# Reshaping a nanobody against ZapA

The target is the cell division protein ZapA from Prevotellaceae, or possibly one domain of it. The site is a helical surface bearing nonpolar, polar and charged side chains.

Target sequence: MAEENNKLHIKLHVYDTDISVNVLRDDEAYYRRAAKLITDTVNTYAAVFKGRKTDKELLYMALIDIALRFEKESGRNDTAPYSDILGKLTSEIEEALK

Starting nanobody: QVQLVESGGGLVQAGDSLRLSCAASGRSISDYTMAWFRQAPGKEREFVAAIGWLFGITYYADSVRGRFTISKDNAKNTVNLRMNSLKSEDTAIYYCAAARYSPAGLRGPESAYDYWGQGTQVTVSS

Here is the predicted structure of the unmutated complex.
């Protein structure tokens, strides 16, 4: 009962579809931002092609766009974010060993 | 951080062709949606053309479609606007703009673009 107060049942509108999910309250904003990012990306490509692409094609274009951003950010940060992450982890370990 | 510098503007006659270039520095433009905007005297800045960061997709304002061509040269880190069949209505300051990972910029809202050049003047006389 009290444990269920940290969970929400929300309905996400994603492009032309509603998706019901149960999420942690702290995660709701991330879900809503993700739904908006997908919808905006699909709508951008839909407007560019003006009915010359099927919804399936537009969805895959949006998937590639978003997935490639993720892959490039992960790959771009392989050394630089490792340096930043190692610095943060080193500081955290040093604090824990005190 | 990207810095953009336009060049290639000038005075030409109606019917002539002109090629604008935008040199980018600071970062590779391969991850950037690039666009050209223009502002005529006494008017608001308007979208001209964009080339997306992904799929090689281009988008043009109706007033320039078929006459203007936008292209990216990732090796030279430049974006170009080839303008054919110029009209007096094309007289404006032309601005280069960039947005990282922004397919929304393909449709031309200024708010989608984070980096701007200083502009280059194009004057088309009749």
């Amino acid at each position: 009962m009290a444990e269920e107060n940290n969970k929400l049942h929300i309905k996400l509108h994603v492009y032309d579809t509603d998706i019901s999910v149960n999420v942690l309250r702290d995660d709701e904003a991330y879900y809503r931002r993700a739904a908006k990012l997908i919808t905006d990306t699909v709508n951008t490509y839909a407007a560019v092609f003006k009915g010359r692409k099927t919804d399936k094609e537009l969805l895959y274009m949006a998937l590639i766009d978003i997935a490639l951003r993720f892959e490039k950010e992960s790959g771009r940060n392989d050394t630089a974010p490792y340096s930043d992450i190692l610095g943060k982890l080193t500081s955290e370990i040093e604090e824990a060993l005190k | 951080q990207v810095q953009l510098v336009e060049s290639g503007g000038g005075l030409v006659q109606a019917g002539d062709s002109l090629r604008l270039s935008c040199a980018a520095s600071g970062r590779s433009i391969s991850d950037y949606t690039m666009a050209w905007f223009r502002q005529a005297p006494g008017k608001e800045r308007e979208f001209v053309a964009a080339i997306g960061w992904l799929f090689g997709i281009t988008y043009y304002a109706d007033s320039v479609r078929g006459r203007f061509t936008i292209s990216k040269d990732n090796a030279k880190n430049t974006v170009n606007l080839r303008m054919n069949s110029l009209k007096s209505e094309d007289t404006a300051i032309y601005y280069c703009a960039a947005a990282r990972y922004s397919p929304a910029g393909l449709r031309g809202p200024e708010s989608a673009y984070d980096y701007w050049g200083q502009g280059t003047q194009v004057t088309v006389s009749s």

All structures and outcomes here are a computer model's predictions, not measurements. Residues are numbered sequentially along each chain, without an antibody numbering scheme. Every swap is in the binder, and each candidate is compared with the parent sequence, the best design up to that point.

## A104L/R107L

Would A104L/R107L likely loosen the binder's hold? Unlikely; the predicted hold tightens.

In the binder's CDR3 loop, Arg107 only grazes the target's Thr44 and Ala47, whereas Leu107 rests against both. Leucine plausibly suits their methyl groups better than a long, charged side chain does. Position 104 just brushes Thr44 before and after. The pair becomes the parent sequence.

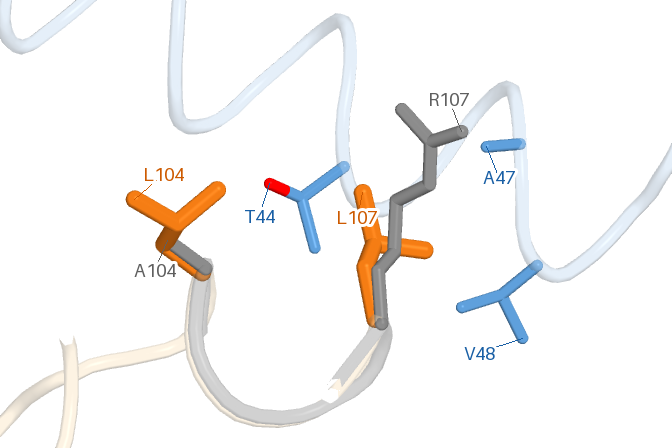
A104L/R107L near Thr44, Ala47 and Val48, with old side chains gray, new ones orange and target residues blue. These views use one predicted model apiece and draw its polar contacts as dashes; some don't hold up in repeat predictions, and the text doesn't count them.

## S102V/G108P

Does S102V/G108P show enhanced predicted affinity over the parent sequence? No, it is greatly diminished.

Neither CDR3 residue has a steady target contact in the parent, so lost contacts cannot explain why the candidate has no reliable placement. Branched valine and rigid proline may distort the loop. Both swaps are dropped.

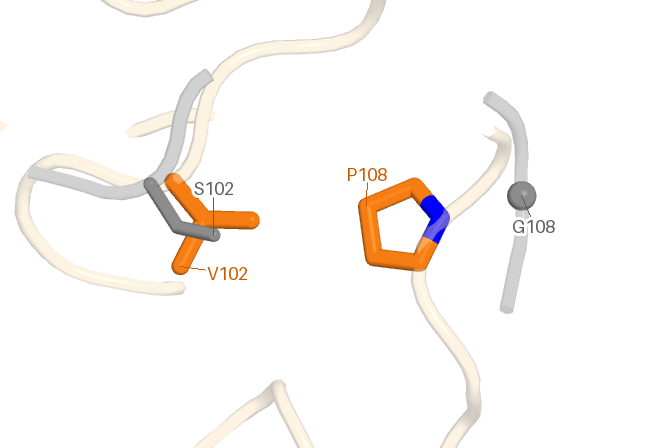
S102V/G108P, with no target residue close enough to draw.

## F55V/Y101R

Would F55V/Y101R be a stronger or weaker candidate? Much weaker, the model predicts.

Phe55 in CDR2 lies against the target's nonpolar Tyr45, Met61 and Ile64. Tyr101 in CDR3 contacts the target's Arg69, Lys72 and Glu73, hydrogen-bonding to Glu73 and, through backbone, to Arg69. Valine probably underfills the first patch, while arginine brings positive charge toward two basic residues. No convincing complex emerges, and the parent stays.

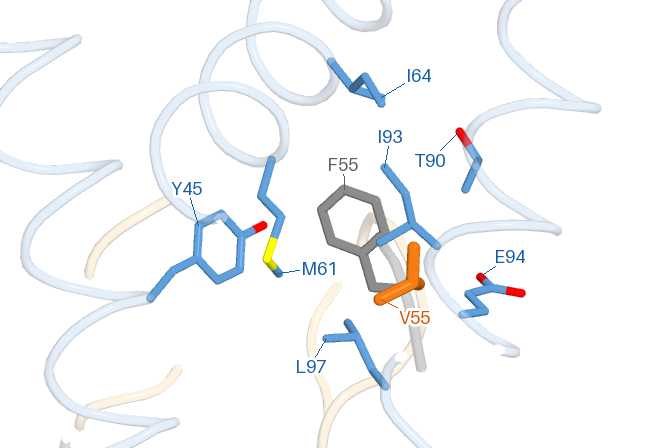
F55V overlaid on the parent's pose, near target Tyr45, Met61 and Ile64.

## L54R/L104Y

Does L54R/L104Y favour or disfavour binding? It strongly disfavours predicted binding.

Leu54 in CDR2 touches the target's Ile64 and Asp65, while Leu104 skims Thr44. Arginine might pair with Asp65, but it also puts a bulky, charged group beside Ile64. The candidate cannot be placed confidently, so either swap may be responsible. Neither is kept.

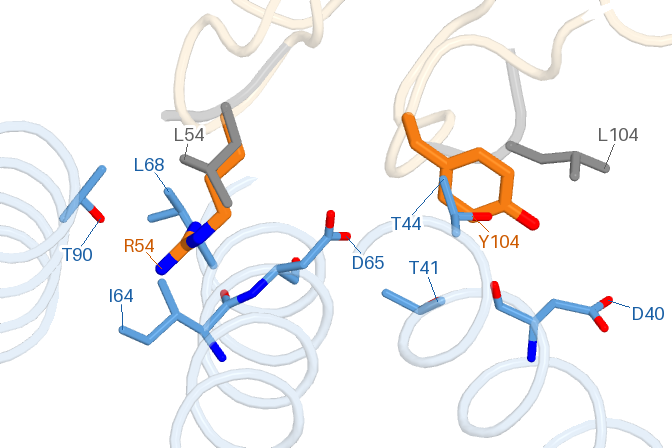
L54R/L104Y overlaid on the parent's pose, near target Thr44, Ile64 and Asp65.

## F55Y/L107Y

True or false: F55Y/L107Y would favour binding. False; predicted binding falls sharply.

Tyrosine adds a hydroxyl to the ring that meets the target's Tyr45, Met61 and Ile64, and burying it could be costly. At 107, a large ring replaces the leucine beside the target's Thr44 and Ala47. With no dependable structure, these remain guesses. The parent stands.

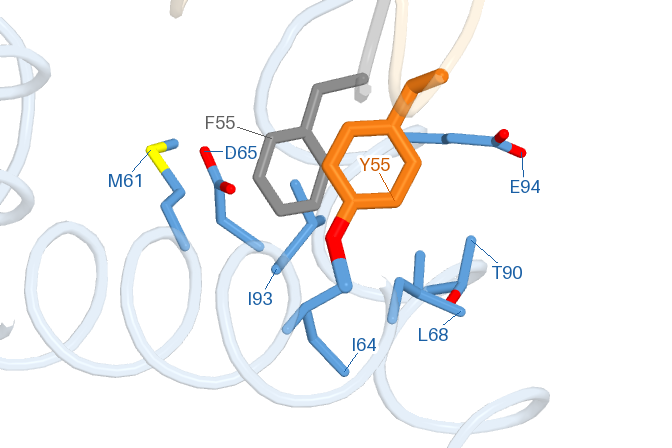
F55Y near target Met61, Ile64 and Asp65.

## L54F/L107Y

What happens to binding with L54F/L107Y? It likely drops a long way.

Phenylalanine keeps position 54 nonpolar but may crowd the target's Ile64 and Asp65. The model again finds no trustworthy arrangement, and because Tyr107 recurs, Phe54 cannot be blamed alone. Both leucines remain.

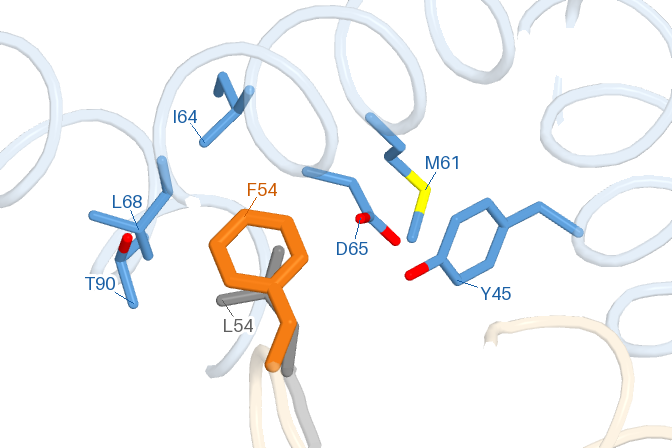
L54F near target Ile64, Asp65 and Leu68.

## I57V/P103T

Would I57V/P103T likely compromise the binder's grip? Unlikely; the modelled grip firms up.

Pro103 in CDR3 touches the target's Tyr45 and Asp65 but cannot donate a hydrogen bond. Thr103 donates one to Asp65 and nestles against Thr44 and Tyr45, while the binder's Trp53 loses its own bond to Asp65. In CDR2, the shorter Val57 keeps the target's Phe49 and trades Tyr45 for Val48. The threonine bond is a plausible benefit, though neither swap is isolated. Both carry forward.

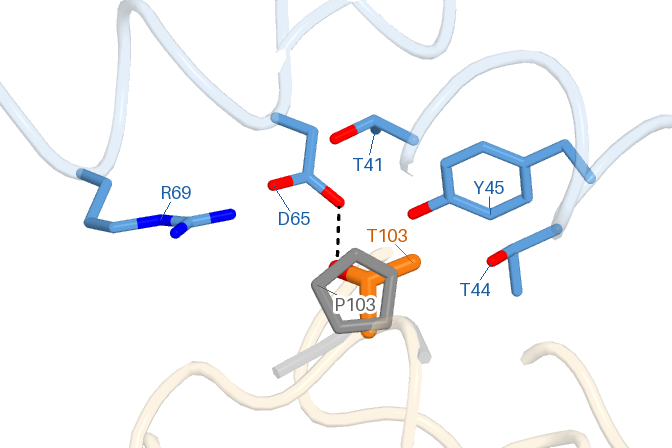
P103T near target Thr44, Tyr45 and Asp65.

## D31W/L54R

Is computed affinity enhanced in D31W/L54R? No, it is far lower.

Tryptophan removes the salt bridge from Asp31 in CDR1 to the target's Lys72. Arginine replaces a leucine now touching the target's Ile64, Asp65 and Leu68, largely nonpolar company for a charge. As in the earlier Arg54 candidate, the placement is unreliable. The pair is discarded.

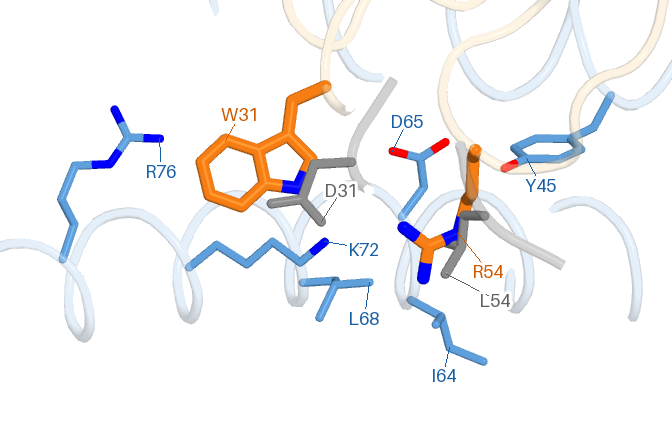
D31W/L54R near target Ile64, Asp65, Leu68 and Lys72.

## F55N/L104W

Is F55N/L104W a stronger or weaker prospect? Far weaker, by prediction.

Small, polar asparagine seems a poor substitute for the ring against the target's Tyr45, Met61 and Ile64. Tryptophan adds bulk where Leu104 scarcely reaches the target's Thr44. No credible complex results, and the parent is retained.

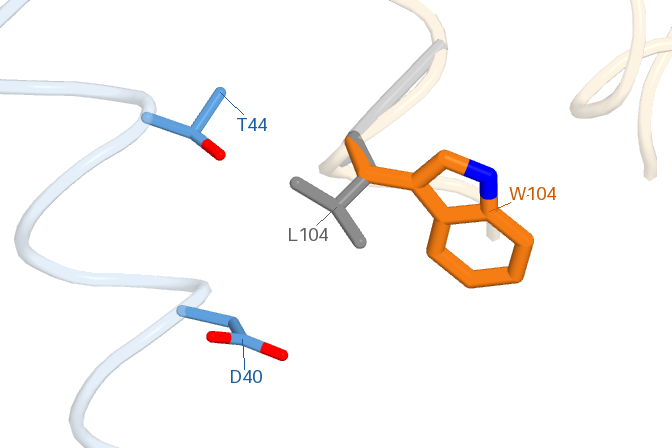
L104W overlaid on the parent's pose, near target Asp40 and Thr44.

## L54P/F55P

Does L54P/F55P help or hinder binding? It is predicted to hinder it severely.

The two original CDR2 residues together cover the target's Tyr45, Met61, Ile64, Asp65 and Leu68. Consecutive prolines remove much of that nonpolar surface and may bend the loop. The model cannot settle on a position, and the swaps are dropped.

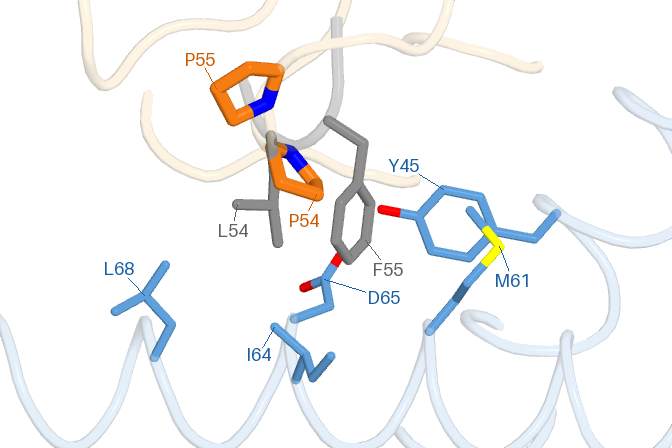
L54P/F55P overlaid on the parent's pose, near target Tyr45, Met61, Ile64 and Leu68.

## F55W/T103L

True or false: F55W/T103L would improve binding. False; computed binding is much worse.

Trp55 keeps all of phenylalanine's target partners and adds a hydrogen bond to Tyr45. Leu103 touches the target's Thr41, Thr44 and Tyr45 but loses the bond to Asp65. Leaving that carboxylate without its partner may outweigh the gains, or tryptophan may fit poorly. Despite its extra contacts, the candidate is set aside.

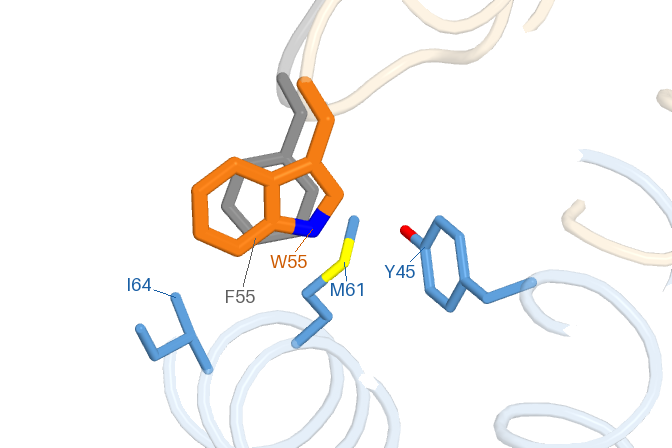
F55W near target Tyr45, Met61 and Ile64.

## R100Y/Y101N

How does binding respond to R100Y/Y101N? It likely goes down.

In CDR3, Tyr100 exchanges arginine's salt bridge with the target's Glu73 for a hydrogen bond to Arg76. Asn101 touches the target's Arg69 and forms a backbone hydrogen bond with it, but no longer reaches Lys72 or Glu73. The new bonds apparently do not repay the lost charge pair and ring. The parent stays.

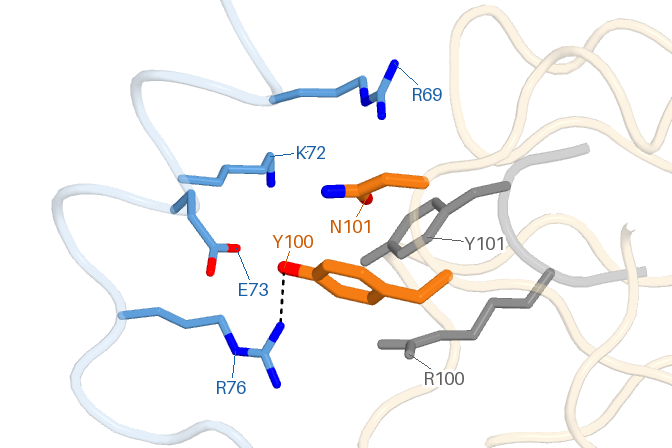
R100Y/Y101N near target Arg69, Lys72, Glu73 and Arg76.

## L54K/L106V

Would L54K/L106V likely weaken the hold? Yes, the predicted hold is much weaker.

Lysine, like arginine, brings length and charge toward the target's Ile64 and Leu68. In CDR3, valine may be too short to replace Leu106 against the target's Thr44 and Val48. The resulting structure is too uncertain to separate these effects, and neither swap survives.

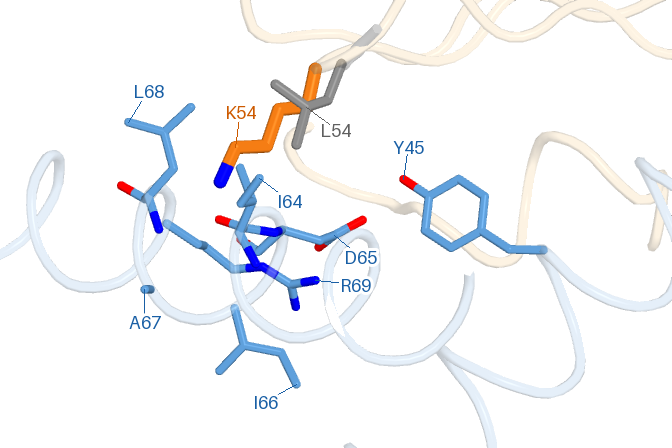
L54K overlaid on the parent's pose, near target Ile64, Asp65 and Leu68.

## D31G/R100Y

Does D31G/R100Y raise the expected affinity? No, it lowers it.

Both salt bridges disappear. Gly31 makes no lasting contact where aspartate pairs with the target's Lys72, and Tyr100 only brushes Glu73. This suggests that complementary charge helps here, although the two losses cannot be weighed separately. Asp31 and Arg100 stay.

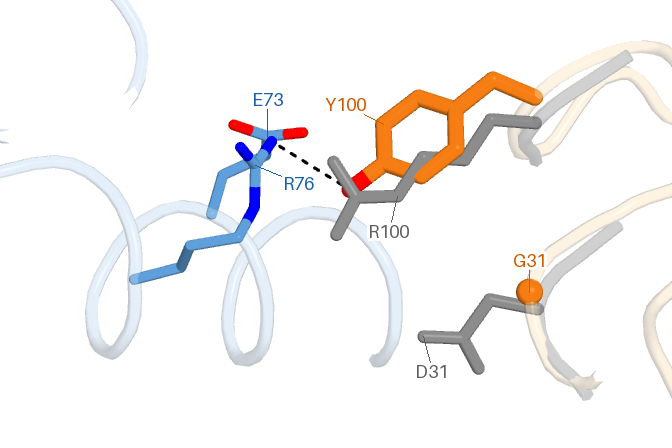
D31G/R100Y with the parent overlaid on the new pose, near target Glu73 and Arg76.

## L104K/L107Y

Would L104K/L107Y make a stronger or weaker binder? A far weaker one, in the model.

Lys104 loses leucine's light touch on the target's Thr44. Tyr107 keeps Thr44, reaches Ala47 and hydrogen-bonds to the target's backbone at Asn43 and Thr44. These contacts do not explain so large a fall, but every Tyr107 candidate so far fares badly, casting suspicion on the ring. The leucines are kept.

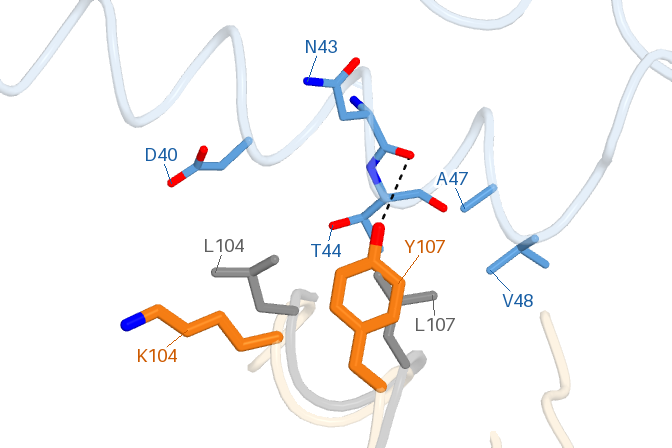
L104K/L107Y near target Asp40, Asn43, Thr44 and Ala47.

## Y59L/R100T

Is binding favoured or disfavoured by Y59L/R100T? The prediction is that it is disfavoured.

Leu59 in CDR2 loses tyrosine's contact with the target's Val48, and Thr100 loses the Glu73 salt bridge, probably because both are shorter and threonine is uncharged. Elsewhere, the binder's Trp53 gains Lys72 and Thr103 gains Thr41, while Leu54 loses Ile64. The parent is unchanged.

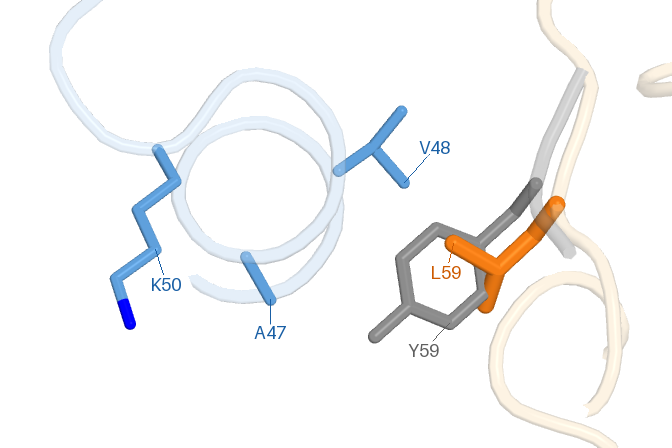
Y59L near target Ala47, Val48 and Lys50.

## L54A/S102N

True or false: L54A/S102N would favour binding. True, as modelled.

Ala54 gives up the target's Ile64 and Leu68, keeping only Asp65. Position 102 has no steady contact before or after. The binder's Trp53 gains the target's Lys72, and Thr103 loses Thr44. Contacts alone do not explain the gain. A smaller residue at 54 may let CDR2 settle, or Asn102 may support CDR3. This pair becomes the parent sequence.

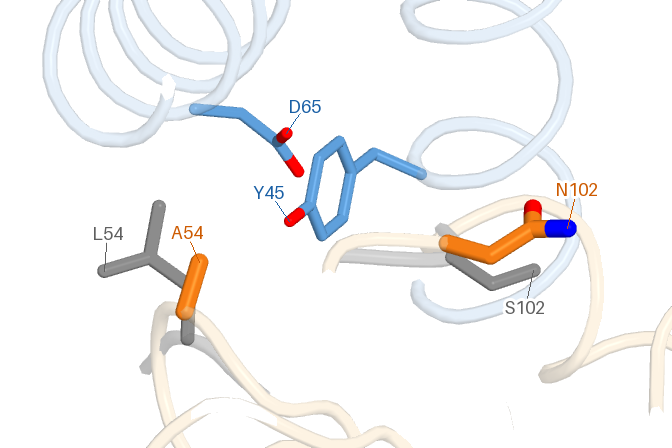
L54A/S102N with the parent overlaid on the new pose, near target Tyr45 and Asp65.

## A54N/T103W

What becomes of binding in A54N/T103W? It likely falls steeply.

Asparagine adds size and polarity beside the target's Asp65. Tryptophan replaces the compact threonine that touches the target's Tyr45 and bonds to Asp65, possibly crowding both. No reliable placement is found, and the parent stands.

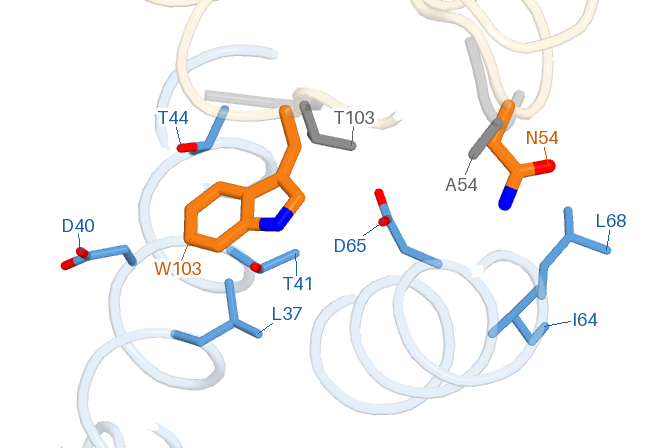
A54N/T103W overlaid on the parent's pose, near target Thr44, Ile64 and Asp65.

## The resulting design

The best design carries L54A/I57V/S102N/P103T/A104L/R107L. Its predicted binding is far better than the starting nanobody's, and its modelled interface is moderately confident.

Final sequence: QVQLVESGGGLVQAGDSLRLSCAASGRSISDYTMAWFRQAPGKEREFVAAIGWAFGVTYYADSVRGRFTISKDNAKNTVNLRMNSLKSEDTAIYYCAAARYNTLGLLGPESAYDYWGQGTQVTVSS

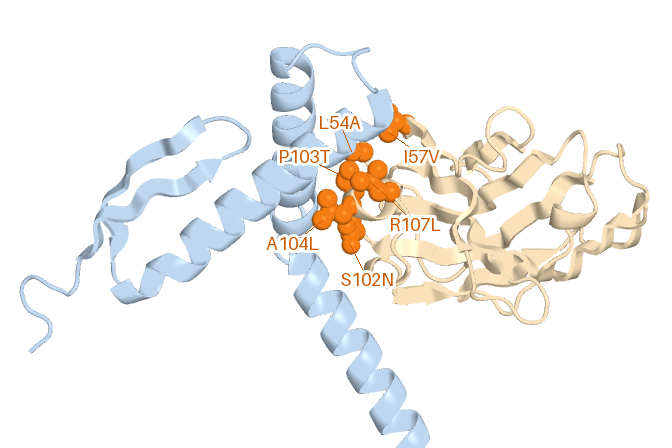
The final complex, with the target pale blue, the binder pale orange and changed side chains as orange spheres.

## What ZapA wants from a binder

The predictions favour aromatic anchors: binder Phe55 against the target's Tyr45, Met61 and Ile64, Trp53 across Asp65, Leu68, Arg69 and Lys72, and Tyr101 along Arg69, Lys72 and Glu73. They also favour nonpolar cover along the target's helix from Asp40 to Phe49, supplied by binder Leu104, Leu106, Leu107, Val57 and Tyr59.

Near the target's Asp65, small residues are preferred: alanine at binder position 54 and a hydrogen-bonding threonine at 103. Binder Asp31 complements the target's Lys72. Arg100 also seems worth keeping, since every candidate replacing it does worse, although its salt bridge to Glu73 is not among the final contacts.

The predictions discourage replacing Phe55, putting positive charge or a large ring at 54, placing large rings at 103, 104 or 107, and introducing prolines into these loops. Because all swaps come in pairs, each single-position preference remains an inference.